# Mutating a nanobody against an MmcQ/YjbR family protein

The target is an MmcQ/YjbR family DNA-binding protein from Rhizobiaceae.

Target sequence: MTHDEFAALALSLPGAVESAHFGTRDFRAPRIFATLPAPNRAALNFLPDQQALMGEVYGALFAAIPNKWGTRGWTHLHLKDCPHDVAESALTMAWKNVQPR

Starting nanobody, numbered sequentially: EVQLQASGGGLVQPGGSLRLSCAASGISFGFFATSWYRQAPGKQREVVATIWDDGTTDYQDSVEGRFTISRDMAKNTVYLQMNSLKPEDTAVYFCNAESLFNPELNYWGQGTQVTVSS

Folding the sequences together gives this model.
């Protein structure tokens, strides 16, 4: 999956907008729910339980970011050979976490 | 260029207070997780307090209730208010900013010495 394909999925979600900070593309609705930090890697605003679940179900496609953000639930998605339905489901999950209550 | 300037350390008696400041240039704290770390001689550097991009805070158990991390977005400065200081708090204190957008963007300030002694 390319960055542009990932971005198209992210921007299909209600209220999603793209910006860039420090040369990295990010997606907000209204808070940041996803970023593209590297060519083969996206980052998703998961809760810790969601991080654990997605790592269990999809294995090596998902991994906690190895820093303070990962401890809070933020999770890398490996984009190479990532199915569109997996990315869409993951993006929807992250998007829901940043919705106003 | 990103710079973090930590200040406010010093010598204080047990039970005393200090306020550390970490002033930033080249970044906005609203896009970073900002933390105070400390390192005592012969020990590993450890996280003391974190203020997240959304303003929520986390504390190490040993300082919770005594230390308060806060920020002033207008001054682009993060503070650590340290109350009820103990000799065990003696360490070099460092501020750190860690980018959400790119985990390779990780910045450290120079240390400021805190000494708690009779």
């Amino acid at each position: 999956m390319t960055h542009d394909e990932f971005a198209a999925l992210a921007l299909s979600l209600p209220g999603a907008v793209e910006s860039a900070h420090f040369g990295t593309r990010d997606f907000r609705a209204p808070r940041i729910f996803a970023t593209l930090p590297a060519p083969n890697r996206a980052a998703l605003n998961f809760l810790p339980d969601q991080q654990a679940l997605m790592g269990e179900v999809y294995g090596a496609l998902f991994a906690a970011i190895p820093n303070k953000w990962g401890t809070r639930g933020w999770t890398h998605l490996h984009l190479k050979d990532c199915p569109h339905d997996v990315a869409e489901s993951a993006l929807t999950m992250a998007w829901k976490n940043v919705q106003p209550r | 260029e990103v710079q973090l300037q930590a200040s406010g350390g010093g010598l204080v008696q047990p039970g005393g207070s200090l306020r550390l400041s970490c002033a930033a240039s080249g970044i906005s704290f609203g896009f970073f997780a900002t933390s105070w770390y400390r390192q005592a001689p012969g020990k590993q550097r450890e996280v003391v307090a974190t203020i997240w991009d959304d303003g929520t805070t986390d504390y190490q158990d040993s300082v919770e209730g005594r230390f308060t991390i806060s920020r002033d977005m207008a001054k682009n400065t993060v503070y650590l208010q340290m109350n009820s200081l103990k000799p065990e708090d003696t360490a070099v204190y460092f501020c750190n900013a860690e980018s959400l957008f790119n985990p390779e963007l990780n910045y450290w300030g120079q240390g400021t010495q805190v000494t708690v002694s009779s």

All structures here are computer models, and every effect on binding is predicted from them rather than measured.

## F31->Y + P103->L

With F31->Y + P103->L, the binder is predicted to outperform the starting design. In CDR1, F31 only packs against target H21, whereas tyrosine also hydrogen-bonds to it and reaches target F22. In CDR3, leucine replaces a proline's glancing contacts with packing on target P66. Either mutation could account for the gain, and both enter the incumbent, the best design so far.

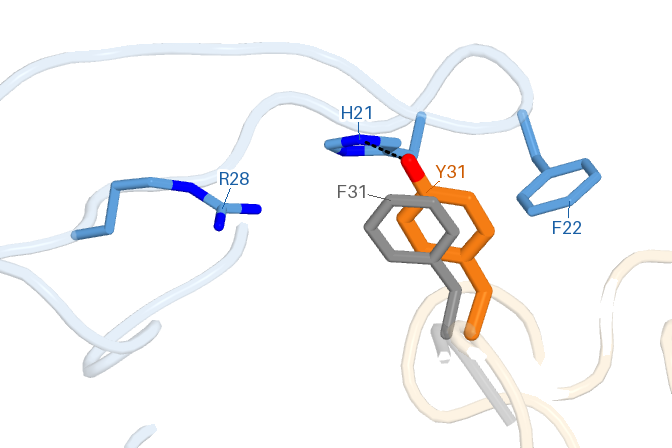
F31->Y beside target H21, F22 and R28, with the old side chain gray, the new one orange and target residues blue. These views use one predicted model apiece and draw its polar contacts as dashes; the text follows the consensus of the predictions, so the two can differ.

## W52->F + F101->M

By the model's reckoning, W52->F + F101->M binds more weakly than the incumbent. In CDR2, the smaller ring at 52 still meets target K68, W69 and R72. In CDR3, methionine keeps target T24, D26, I32 and T35 but gives up H21, F22 and a backbone hydrogen bond to T24. These losses may outweigh the binder's new Y31 contacts with target R28 and I32.

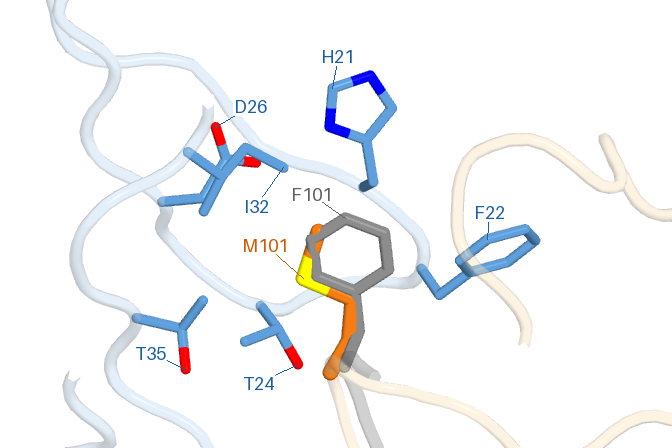
F101->M among target H21, F22, T24, D26, I32 and T35.

## G30->T + W52->F + F101->M

For G30->T + W52->F + F101->M, predicted affinity is higher than the incumbent's. Only the CDR1 threonine distinguishes this variant from the previous one, so it makes the difference in this background. It merely grazes target H21, but replacing a flexible glycine may steady the loop. Binder M101 now reaches H21 too, and framework Y37 takes over from S35 in hydrogen-bonding to target K68. All three mutations are kept.

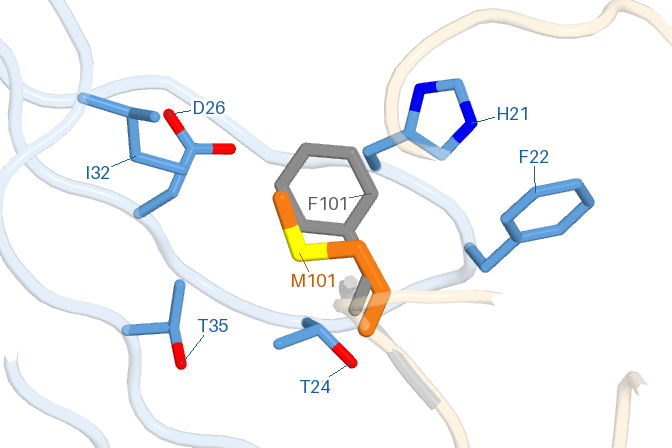
F101->M with target H21, F22, T24, D26, I32 and T35.

## T30->P + S99->T

With T30->P + S99->T in place, the binder appears to fall far below the incumbent. Proline makes no lasting target contact. In CDR3, the backbone hydrogen bond from position 99 to target N67 disappears, as do those from neighboring E98 to the backbone of target K68 and W69. Both new residues restrict backbone shape, so either might disturb this pairing.

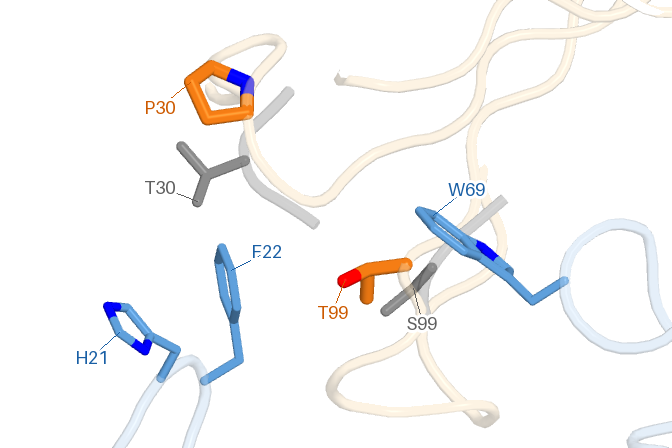
S99->T and T30->P near target H21, F22 and W69.

## F52->Y + L103->N + L105->D

Modelled engagement with the target likely fades with F52->Y + L103->N + L105->D. Tyrosine adds a hydrogen bond to the backbone of target K68, and asparagine trades packing on target P66 for I65 and a hydrogen bond to H76. Aspartate at CDR3 position 105, however, leaves target F22. The polar gains may not repay the lost hydrophobic contact.

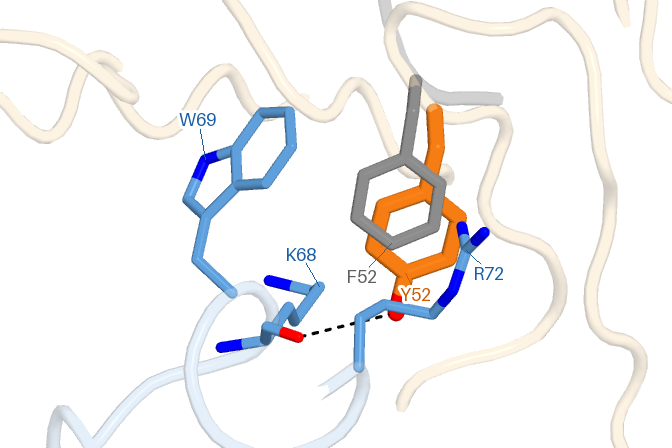
F52->Y beside target K68, W69 and R72.

## L100->I

As a variant of the incumbent, L100->I is predicted to be a much weaker binder. Both isomers pack on target W69 and W74, but binder M101 loses target T35 and binder L103 loses target P66. Isoleucine branches closer to the backbone, which plausibly displaces the rest of CDR3.

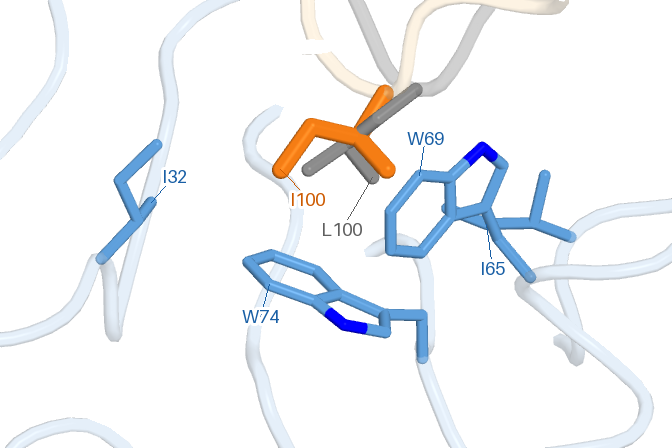
L100->I among target I32, I65, W69 and W74.

## D53->I + E98->W

With D53->I + E98->W, the binder is computed to underperform the incumbent by a wide margin, and it adopts a different pose. Tryptophan cannot reproduce the glutamate's salt bridge to target K68; the backbone bonds go too, and it lies against target P37. Position 53 in CDR2 shifts from brushing target W69 to brushing P66. Losing the charge pair is a plausible cause, though it is not isolated.

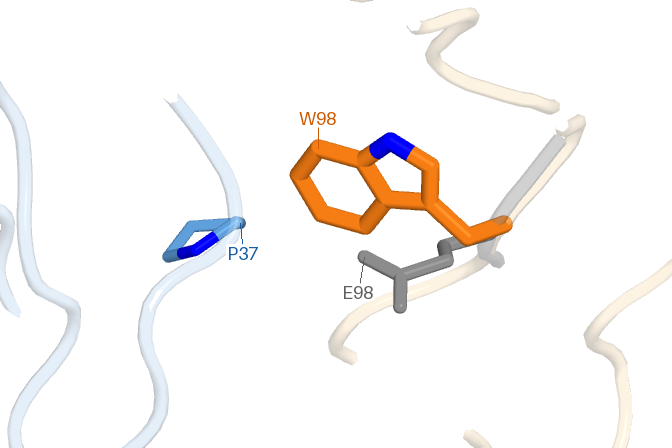
E98->W near target P37, with the old binder laid onto the new pose.

## F52->W + T56->D + M101->F

The model rates F52->W + T56->D + M101->F a weaker binder than the incumbent. The original aromatics return, with F101 regaining target F22, and CDR2 position 56 exchanges a hydrogen bond to target R72 for a salt bridge. Meanwhile target K68 loses its bond to binder Y37 and its packing with T50, while regaining a bond to S35. That rearrangement may offset the added charge pair.

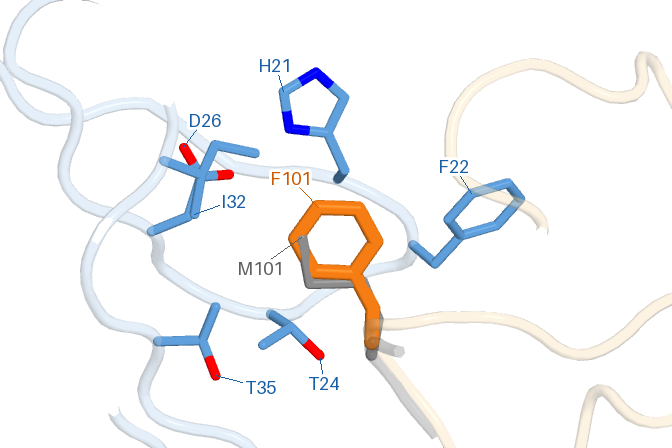
M101->F among target H21, F22, T24, D26, I32 and T35.

## D53->E

For D53->E, predicted affinity is far lower than the incumbent's. The longer acid packs on target W69, which aspartate only brushes. Yet binder E98 loses its hydrogen bond to the backbone of target K68, and binder S35 and T50 stop packing on that lysine. One extra methylene seems enough to unsettle the neighboring site.

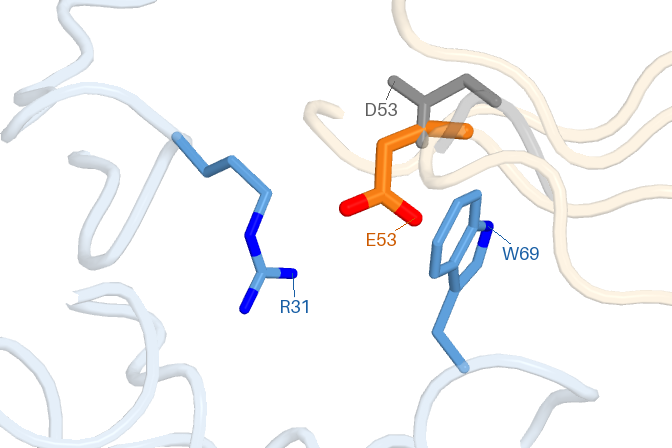
D53->E beside target R31 and W69.

## D53->I + E98->D

With D53->I + E98->D in place, the modelled binder appears far inferior to the incumbent. No reliable pose emerges, so contacts cannot explain the result. Aspartate keeps the charge at 98 but may be too short to engage target K68 as glutamate does; the isoleucine could also be responsible.

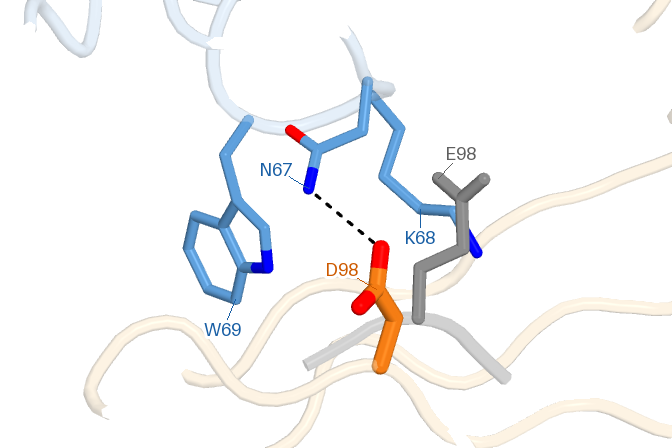
E98->D with target N67, K68 and W69.

## T30->S + M101->Y + L103->P

With T30->S + M101->Y + L103->P, predicted engagement likely fades sharply. Tyrosine keeps the methionine's packing partners and adds a hydrogen bond to target R28. Serine, however, loses the light touch on target H21, proline abandons target P66, and binder Y31 loses target I32. The new bond apparently cannot compensate.

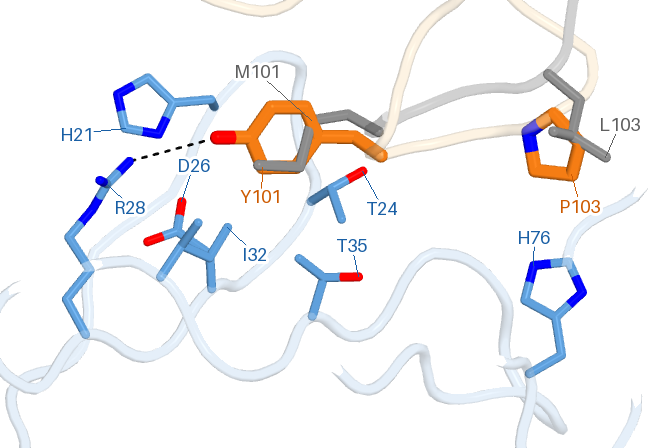
M101->Y and L103->P with target H21, T24, D26, R28, I32, T35 and H76.

## F52->L

F52->L is expected to bind more weakly than the incumbent. Leucine retains target W69 and R72 but no longer packs on K68, and binder T56 loses its hydrogen bond to R72. An aromatic ring seems better able to span the indole and the two long basic side chains.

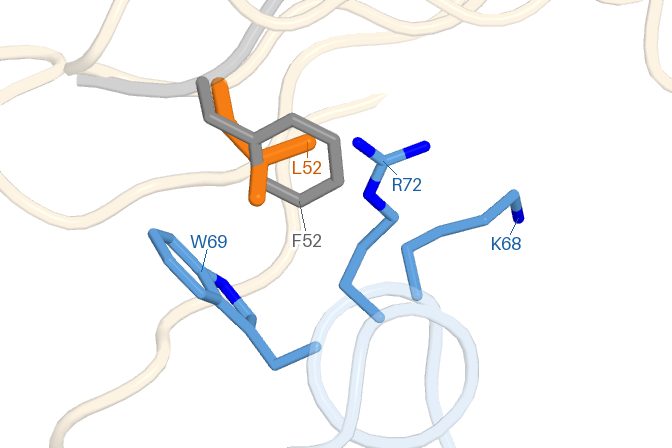
F52->L beside target K68, W69 and R72.

## Y31->W + L103->P

Carrying Y31->W + L103->P, the binder is predicted to trail the incumbent badly. Tryptophan packs broadly on target H21, F22, R28 and I32 but lacks the tyrosine's hydrogen bond to R28. Proline again forfeits target P66. Both variants that restore P103 fare poorly, which suggests that leucine matters, though neither changes it alone.

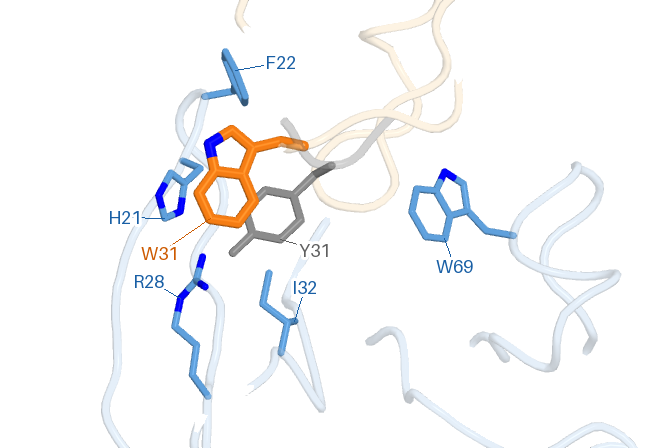
Y31->W among target H21, F22, R28, I32 and W69.

## A33->V + D53->Y

By the model's reckoning, A33->V + D53->Y is a far weaker binder than the incumbent. The complex has no dependable pose from which to read contacts. In the incumbent, CDR1 residue A33 packs on target W69 and binder D53 lies at its edge, so enlarging both may crowd the indole.

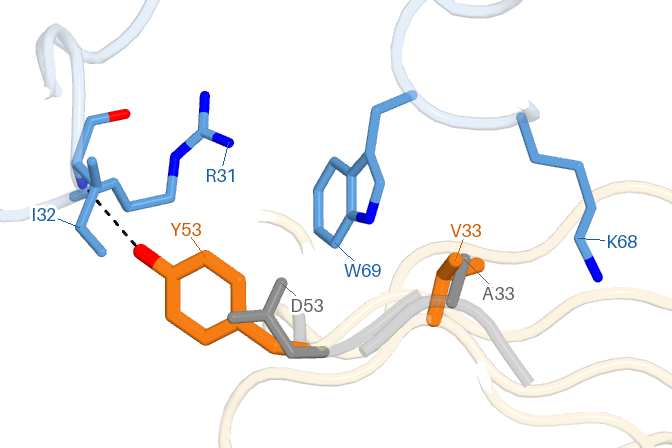
A33->V and D53->Y with target R31, I32, K68 and W69.

## L105->M

For L105->M, predicted affinity is higher than the incumbent's. Both side chains pack on target F22, so the contacts do not explain the gain. Flexible, unbranched methionine may simply fit the ring more closely. This variant becomes the incumbent.

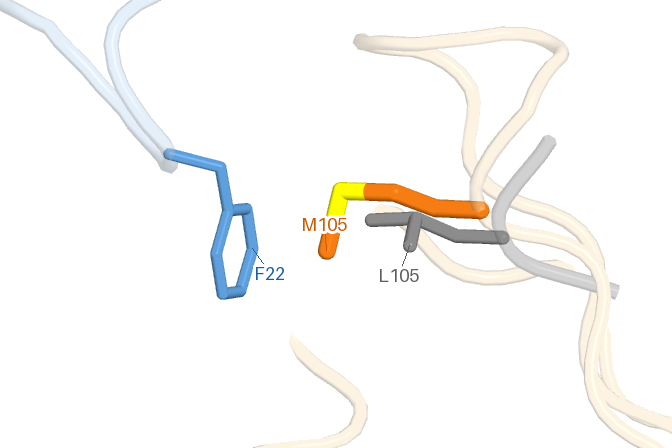
L105->M beside target F22.

## F52->E + E98->W + L100->W

With F52->E + E98->W + L100->W in place, the binder appears in the model to lag far behind the incumbent, and its placement is uncertain. The mutations remove the ring against target K68, W69 and R72, remove the acid paired with K68, and add bulk beside target W69 and W74. Any of these could be disruptive.

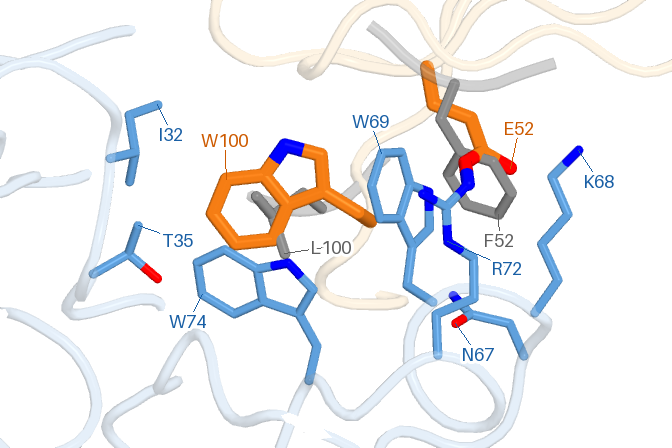
L100->W and F52->E with target I32, T35, N67, K68, W69, R72 and W74.

## M101->Y

Computed engagement likely weakens with M101->Y. Tyrosine adds packing on target F22 and a hydrogen bond to D26, but the backbone bond to target T24 is lost, and binder Y31 leaves target I32. In this background, a flexible chain seems to suit the target's strand surface better than a phenol ring.

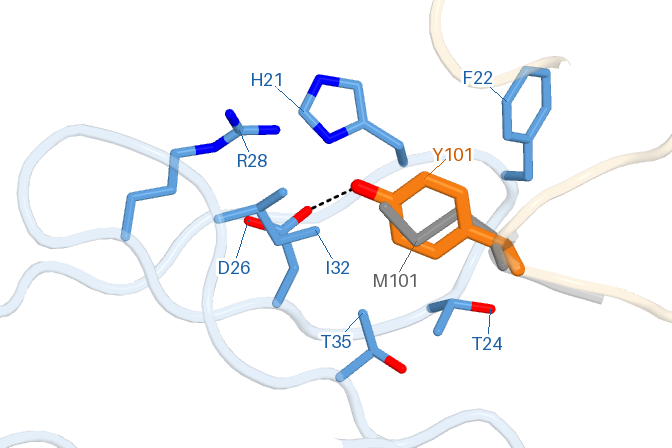
M101->Y among target H21, F22, T24, D26, R28, I32 and T35.

## T30->Y + D53->W + D58->Y

T30->Y + D53->W + D58->Y is predicted to bind much more weakly than the incumbent. Tryptophan packs on target W69, while the tyrosines at 30 and at CDR2 position 58 only skim target R28 and R72, respectively. Binder Y37 loses its packing on target K68. As with D53->E, closer contact with W69 accompanies disturbance around K68, although here the cause is not isolated.

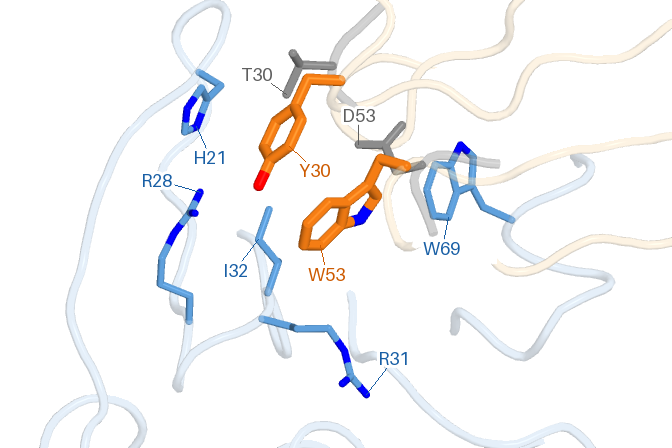
D53->W and T30->Y with target H21, R28, R31, I32 and W69.

## What the target wants from a binder

The best design carries G30->T + F31->Y + W52->F + F101->M + P103->L + L105->M. It has a confidently modelled interface and is predicted to bind far better than the start.

Final sequence: EVQLQASGGGLVQPGGSLRLSCAASGISFTYFATSWYRQAPGKQREVVATIFDDGTTDYQDSVEGRFTISRDMAKNTVYLQMNSLKPEDTAVYFCNAESLMNLEMNYWGQGTQVTVSS

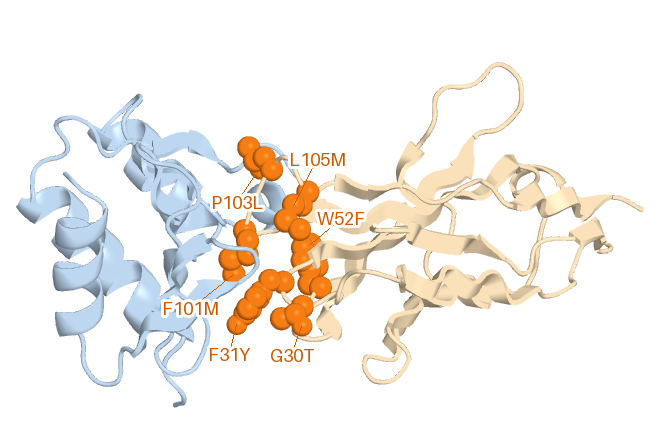
The final complex, with the target pale blue, the binder pale orange and side chains that differ from the start as orange spheres.

Around target K68, W69 and R72, the predictions favor a close fit. Binder E98 supplies the salt bridge to K68 and, with S99, hydrogen-bonds to this stretch of the target. Binder Y37 and T56 hydrogen-bond to K68 and R72, respectively. Position 52 suits an aromatic ring, with phenylalanine in the best design, while a small A33 and leucine at 100 pack on W69.

Across the target's strands and nearby loops, the predictions favor methionine at binder position 101, spanning target H21, T24, D26, I32 and T35, with Y31 alongside and threonine at 30. Methionine at 105 joins binder I27 and F32 against target F22, and leucine at 103 covers target P66 and H76.

The predictions argue against isoleucine at binder position 100, leucine at 52 and tyrosine at 101. Every variant replacing D53 or E98 also fares far worse, although only D53->E is tested alone. An added hydrogen bond or larger side chain tends not to pay when it comes with the loss of existing packing or backbone bonds.